Mutating a minibinder against a GST C-terminal domain-containing protein

The starting design was a 64-residue, three-helix minibinder that lay with its second and third helices against a largely helical surface of the target, a GST C-terminal domain-containing protein.

Target: MNWLFWQMGGQGPMTGNFGHFFVYAPADKGAARDYGVARYGMETQRLCSVLDKHLEGKTYLVGEEYSVADMVVFPWANQVDTGYIHSPSSRTARDFLSFDKYKNIHAWMARIRSRPAVQRGLAVCTNGVGKPWLQ

Starting design: SIKEIIKGLSKEERSSIKYSLKYILTFVKGYSESDEDDSEQLKKEAKKLLPILKEIYDVLEEYD

A model of the two together, with the target as the first chain:
């Protein structure tokens, strides 16, 4: 399976939309915000279930070796795990989506987070630079 | 084609992909430039992916 297309056609749009409504959409959007959170939250959970099942019995997405597929997919999972806090309630996406139940995803993320390049990339993304890949 | 896939998305979907692609681009660029203990083949693969991801991001910006 081409993991880049999976990202562009599914995980990317749904997880990114979830984050937009969960964290960033203005509080005064009321019902539209609530609908967006529920709609994209459900799709994000579905994509997490697909990912979790795929990782069963595997070290990385393609097999035993770290690959560009992991680099493409990991940021989305990491954002769900750590990056989204519901601004009105301070409730985390992790709790809202029951993300802790995906044991294979968590084991996979732990392996990736131990890599120094990943640690550096995460630090750069939190520095407020608009297009870090151009620096 | 990537342009056809992007054109078929809603404005909201394109904006969300662009936001999230920022993180992917940052990870891939950081890896391609690192002195990790990973294989040089994997580093070379990351360098090949980077311009593709940049093109996707630039196309998404064209539809803003």
């Amino acid at each position: 399976m081409n993991w880049l297309f999976w990202q562009m056609g599914g995980q990317g749009p749904m997880t990114g939309n979830f984050g937009h409504f969960f964290v960033y959409a203005p509080a005064d959007k009321g019902a539209a915000r609530d609908y967006g959170v529920a709609r994209y939250g459900m799709e994000t959970q579905r994509l997490c279930s697909v990912l979790d099942k795929h990782l069963e019995g595997k070290t990385y997405l393609v097999g035993e070796e770290y690959s560009v597929a992991d680099m493409v997919v990991f940021p989305w999972a990491n954002q769900v795990d750590t990056g989204y806090i519901h601004s009105p309630s301070s409730r985390t996406a992790r709790d809202f989506l029951s993300f802790d139940k995906y044991k294979n995803i968590h084991a996979w993320m732990a392996r990736i987070r131990s890599r120094p390049a990943v640690q550096r990339g995460l630090a750069v993304c939190t520095n407020g630079v608009g297009k870090p890949w151009l620096q | 084609s990537i342009k056809e896939i992007i054109k078929g998305l809603s404005k909201e979907e394109r904006s969300s992909i662009k936001y999230s692609l920022k993180y992917i681009l940052t990870f891939v660029k950081g890896y391609s430039e690192s002195d990790e203990d990973d294989s040089e083949q994997l580093k070379k693969e990351a360098k090949k992916l980077l311009p593709i991801l940049k093109e996707i991001y630039d196309v998404l910006e064209e539809y803003d």

On binder helix 2, Tyr23, Ile24 and Phe27 gathered around target Pro75, while Lys22, Leu25 and Lys29 met target Trp133. In the following loop, Glu36 and Asp38 formed salt bridges with target Arg120 and Arg115, and on helix 3, Leu42 rested against target Ser67 and Met71. All structures and binding outcomes here were predicted in silico, not measured.

1. Weaker binding was computed for E12N/Y23F/E61M. Binder Glu12 had grazed target Asn17, Tyr23 had lain against target Pro75 and Cys125, and Glu61 had paired with target Lys131. The mutant could not be placed reliably, so its contacts offered no explanation. The starting sequence remained the working design.

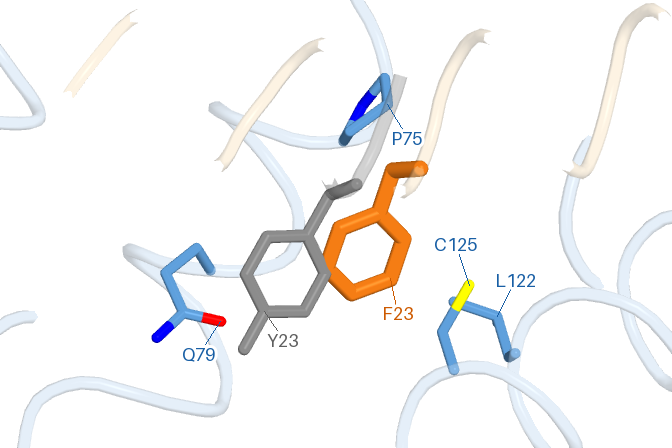
Y23F beside target Pro75, Gln79, Leu122 and Cys125, with the old side chain gray, the new one orange and target residues blue. Dashes in these pictures mark polar contacts in a single prediction; the discussion ignores those that don't recur across predictions.

2. With Y23E, the binder was expected to bind about as tightly. The glutamate met target Trp76 instead of Pro75 and Cys125, and the pose shifted, adding contacts along helix 2 while helix 3 lost target Trp133 and Lys131. These changes may have offset each other. The mutation was not kept.

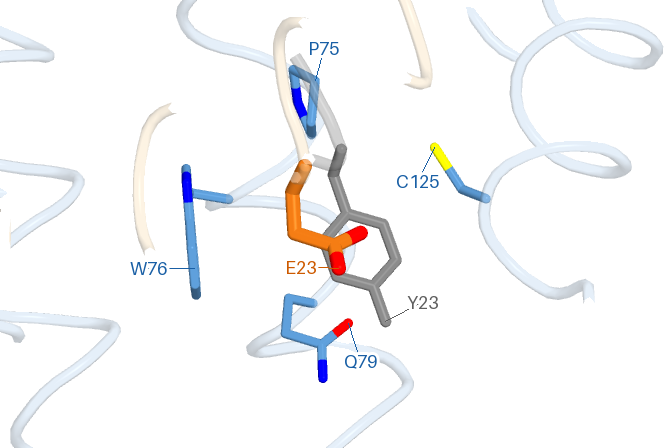
Y23E with target Pro75, Trp76, Gln79 and Cys125.

3. Per the model, Y31E/I52F probably enhanced recognition of the target. On helix 2, Glu31 kept the tyrosine's neighbours, reached target Val118 and hydrogen-bonded to target Tyr66. On helix 3, Phe52 reached target Leu4, where isoleucine had made no lasting contact. The polar bond, the added nonpolar surface or both may have helped. Both mutations were carried forward.

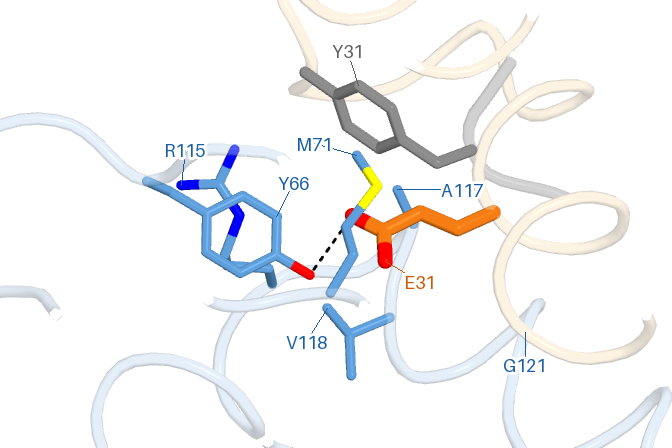
Y31E among target Tyr66, Met71, Arg115, Ala117 and Val118.

4. Y23V/G30S was predicted to bind more loosely than the working design. The short Val23 held target Pro75 but lost Trp76 and Cys125. Binder Ser30 gained hydrogen bonds to the target backbone at Ala117 and Gly121, which perhaps failed to repay the lost packing. The pair was dropped.

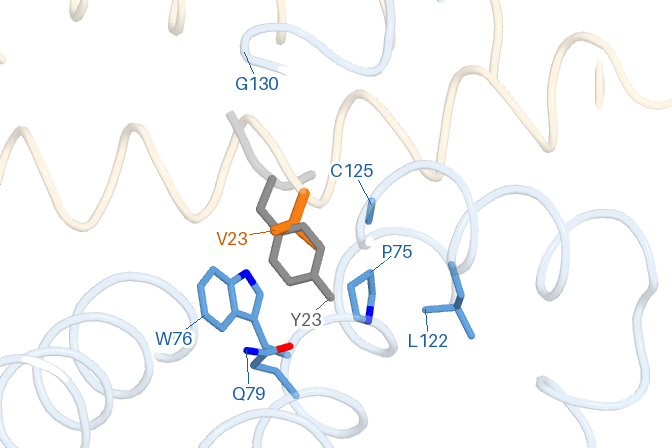
Y23V near target Pro75, Trp76, Leu122 and Cys125.

5. Tighter binding was computed for S20H, which was kept. On helix 2, serine had hydrogen-bonded to target Gln7 and Trp76. Histidine bonded to target Gln7 and Gln79 and lay against Trp76, while binder Glu13 and Ser16 gained hydrogen bonds nearby. A ring with polar nitrogens plausibly suited this mix of aromatic and amide neighbours.

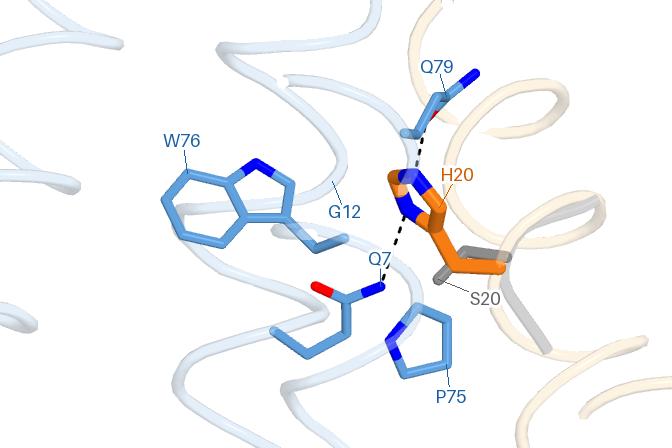
S20H with target Gln7, Trp76 and Gln79, the old binder laid onto the new pose.

6. With Y19F/L25M/V28A, expected binding was essentially unchanged. Binder Phe19 still touched target Gln79, and Met25 took over leucine's contact with target Trp133. The smaller Ala28 scarcely reached target Met71, which valine had covered. Elsewhere, binder His20 lost its hydrogen bonds and Glu31 gained a salt bridge to target Arg115. The mutant was set aside.

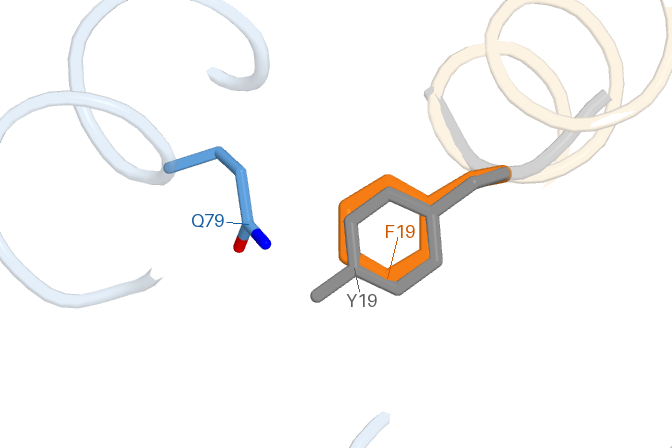
Y19F beside target Gln79.

7. The model indicated that L25M/F27L/G30K probably improved recognition. Binder Met25 stayed on target Trp133, and Leu27 kept much of phenylalanine's nonpolar patch, though not target Met71 or Leu122. Where glycine had offered no side chain, Lys30 stretched along target Ala117 and Arg120 and hydrogen-bonded to the Gln135 backbone. That reach was a plausible contributor, but was not tested alone. All three mutations were adopted.

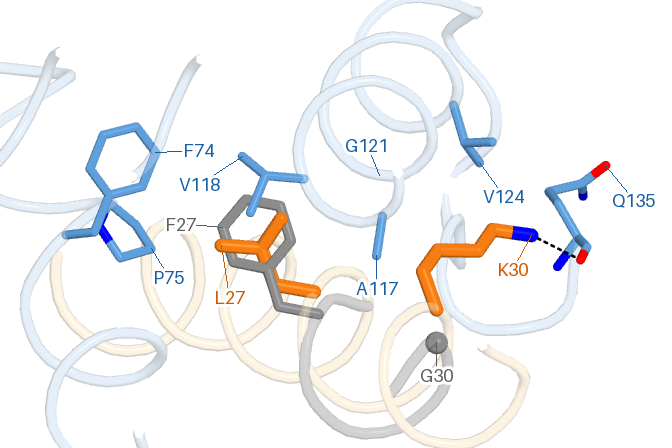
F27L and G30K with target Phe74, Pro75, Ala117, Val118 and Gln135.

8. E13Q/L27S/E36G came out far looser than the working design in the prediction and was discarded. Small, polar Ser27 largely vacated the patch formed by target Phe74, Pro75, Val118 and Gly121. Binder Gly36 lost the salt bridge to target Arg120, and Gln13 the hydrogen bond to target Asn17. Any of these losses could have mattered.

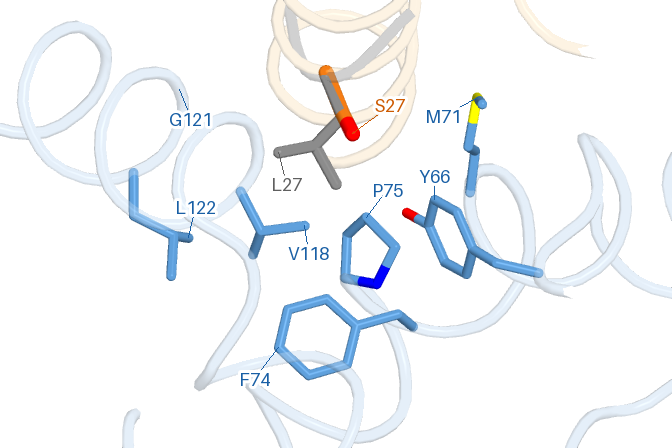
L27S among target Tyr66, Met71, Phe74, Pro75 and Val118.

9. Computed binding weakened with E13Y, so glutamate stayed. Early in helix 2, the tyrosine lay against target Pro13 and Asn17 but lacked glutamate's hydrogen bond to Asn17, and binder Ile17 lost target Pro13. Added bulk seemed a poor substitute for the polar contact.

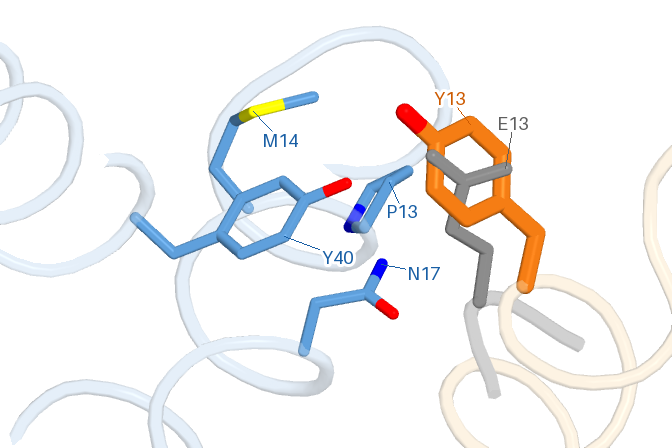
E13Y near target Pro13, Met14, Asn17 and Tyr40.

10. With K30R/E36R/L42Q, the binder was expected to bind far less tightly. Binder Arg30 reproduced lysine's contacts, but Arg36 lost target Pro116 and Arg120, replacing an attractive charge with a potentially repulsive one. Polar Gln42 bonded to the backbone of target Tyr66 while giving up Ser67 and Met71. None of the mutations was kept.

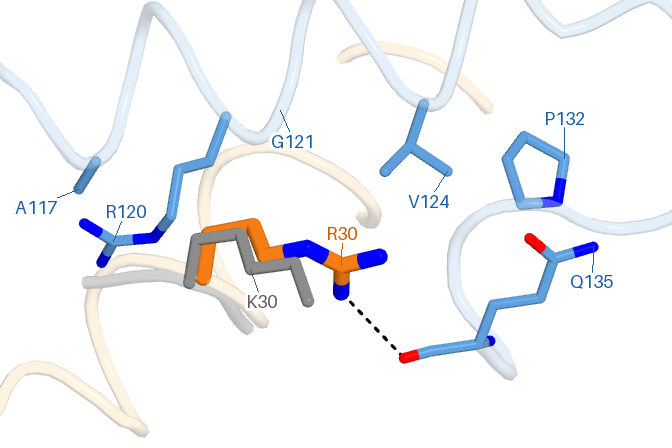
K30R with target Ala117, Arg120 and Gln135.

11. Per the model, L42V/E45V probably impaired recognition. The shorter Val42 retained target Tyr66 but lost Ser67 and Met71, while binder position 45 only brushed target Val68 before and after. Lost reach at 42 was a likely cause, although removing the charge at 45 could also have counted. The working design stood.

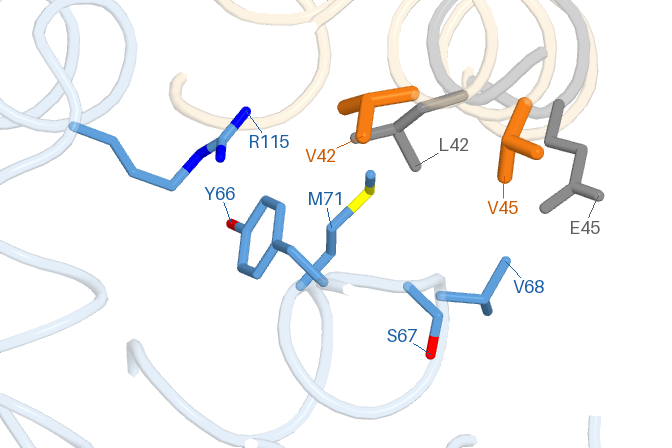
L42V and E45V beside target Tyr66, Ser67, Val68 and Met71.

12. D35P was predicted to be on par with the working design and was not retained. The loop aspartate had no persistent target partner, and proline only skimmed target Arg120, consistent with a peripheral position.

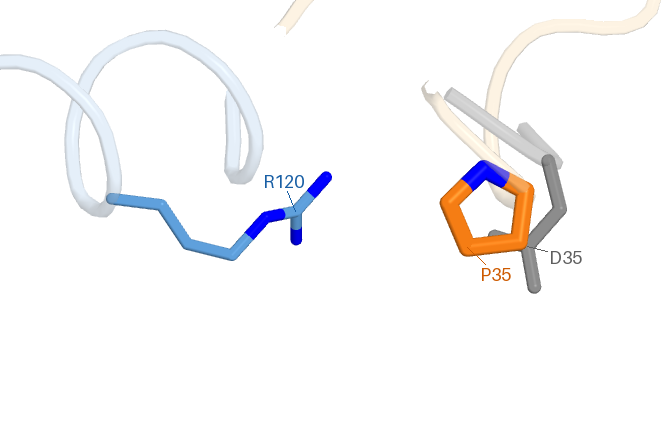
D35P near target Arg120.

13. Much weaker binding was computed for E31A/L42I/A46R. Binder Ala31 lost target Met71 and the salt bridge to Arg115. Binder Ile42, as large as leucine but branched nearer the backbone, kept only target Tyr66, and Arg46 made little contact. Lost charge pairing and a poorer fit may both have contributed. The mutant was dropped.

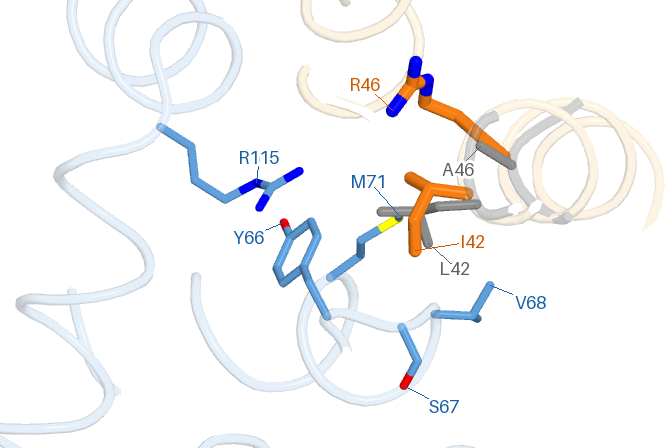
L42I and A46R with target Tyr66, Ser67, Val68, Met71 and Arg115.

14. With Y19F alone, the binder was expected to bind about as tightly. Removing the hydroxyl cost a hydrogen bond to target Gln79, but the ring stayed against that residue, suggesting that the bond added little. The working design kept Tyr19.

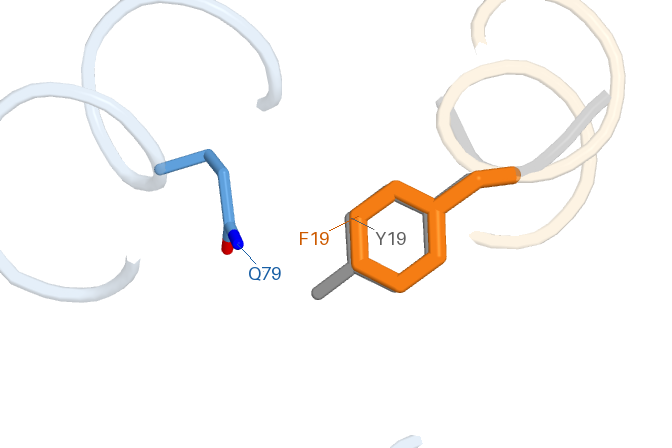
Y19F next to target Gln79.

15. According to the model, K3Y/V28A/L50F probably enhanced recognition. On helix 3, Phe50 reached target Trp133, which leucine had not engaged, and binder Lys54 joined it there. Binder Ala28 drew back from target Met71 as Ile24 gained that contact, and position 3 on helix 1 stayed off the interface. Aromatic packing offered a reasonable explanation, though no mutant isolated it. All three were carried forward.

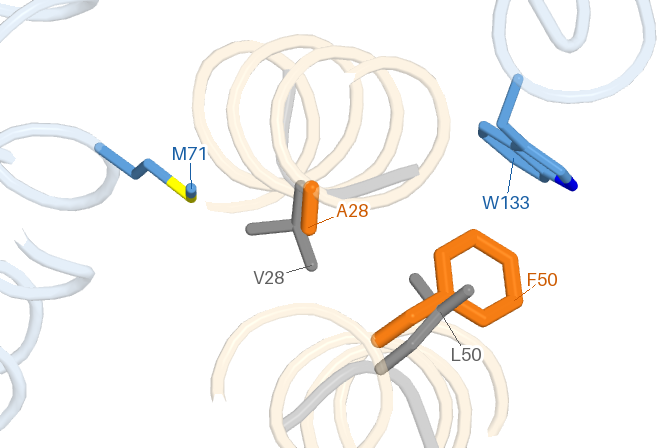
V28A and L50F with target Met71 and Trp133.

16. K22S/Y23M/E45N was modelled as roughly level with the working design and was not adopted. Binder Ser22 lost lysine's hydrogen bonds to the backbone of target Gly128 and Gly130 but still touched Trp133. Binder Met23 preserved packing against target Pro75 and Cys125, and Asn45 remained marginal. A salt bridge from binder Glu61 to target Lys131 may have compensated.

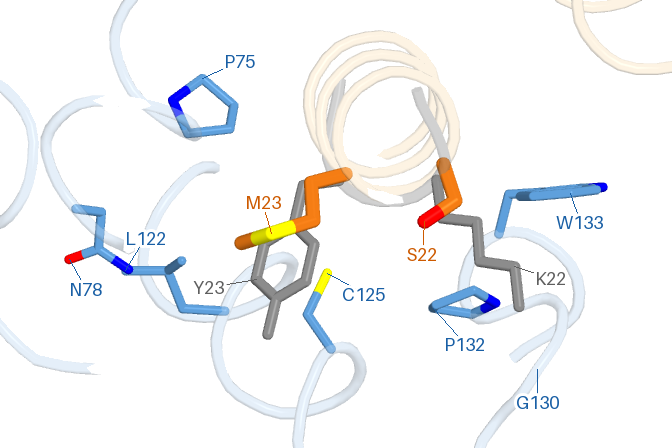
Y23M and K22S among target Pro75, Cys125, Gly130, Pro132 and Trp133.

The best design was mutant 15, carrying K3Y/S20H/L25M/F27L/V28A/G30K/Y31E/L50F/I52F. It was predicted to bind far better than the start, with a confidently modelled interface.

Final design: SIYEIIKGLSKEERSSIKYHLKYIMTLAKKESESDEDDSEQLKKEAKKLFPFLKEIYDVLEEYD

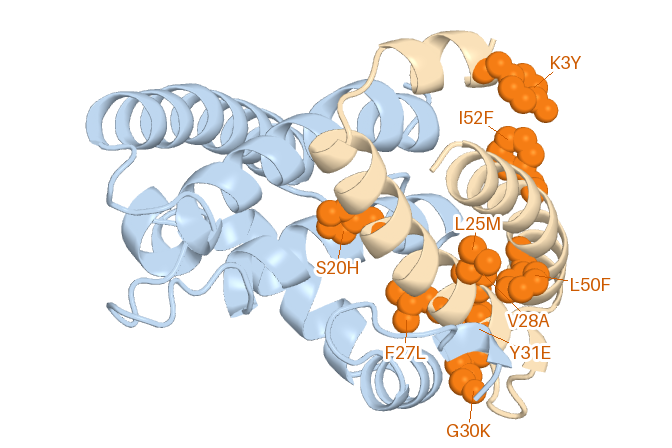
The whole final complex, with the target pale blue, the binder pale orange and side chains that differ from the start as orange spheres.

The predictions favored a binder that laid nonpolar side chains across the target's hydrophobic surface: Ile24 and Leu27 at target Pro75, Leu42 at target Tyr66 and Met71, Met25 and Phe50 at target Trp133, and Phe52 at target Leu4. Around these, they favored acids at binder positions 31, 36 and 38 facing target Arg115 and Arg120, Glu13 bonding to target Asn17, and a long Lys30 reaching the target backbone. Histidine at binder position 20, against target Trp76, was the only gain shown by a single mutation; the others came in groups.

The predictions disfavored tyrosine at binder position 13. They also disfavored every mutant that replaced Leu42, removed the acid at 31 or 36, or put serine at 27, although these changes always came with others. Binder positions 19 and 35 tolerated the substitutions tried, and position 23 gave mixed results. New hydrogen bonds did not reliably improve predicted binding when packing was lost alongside them.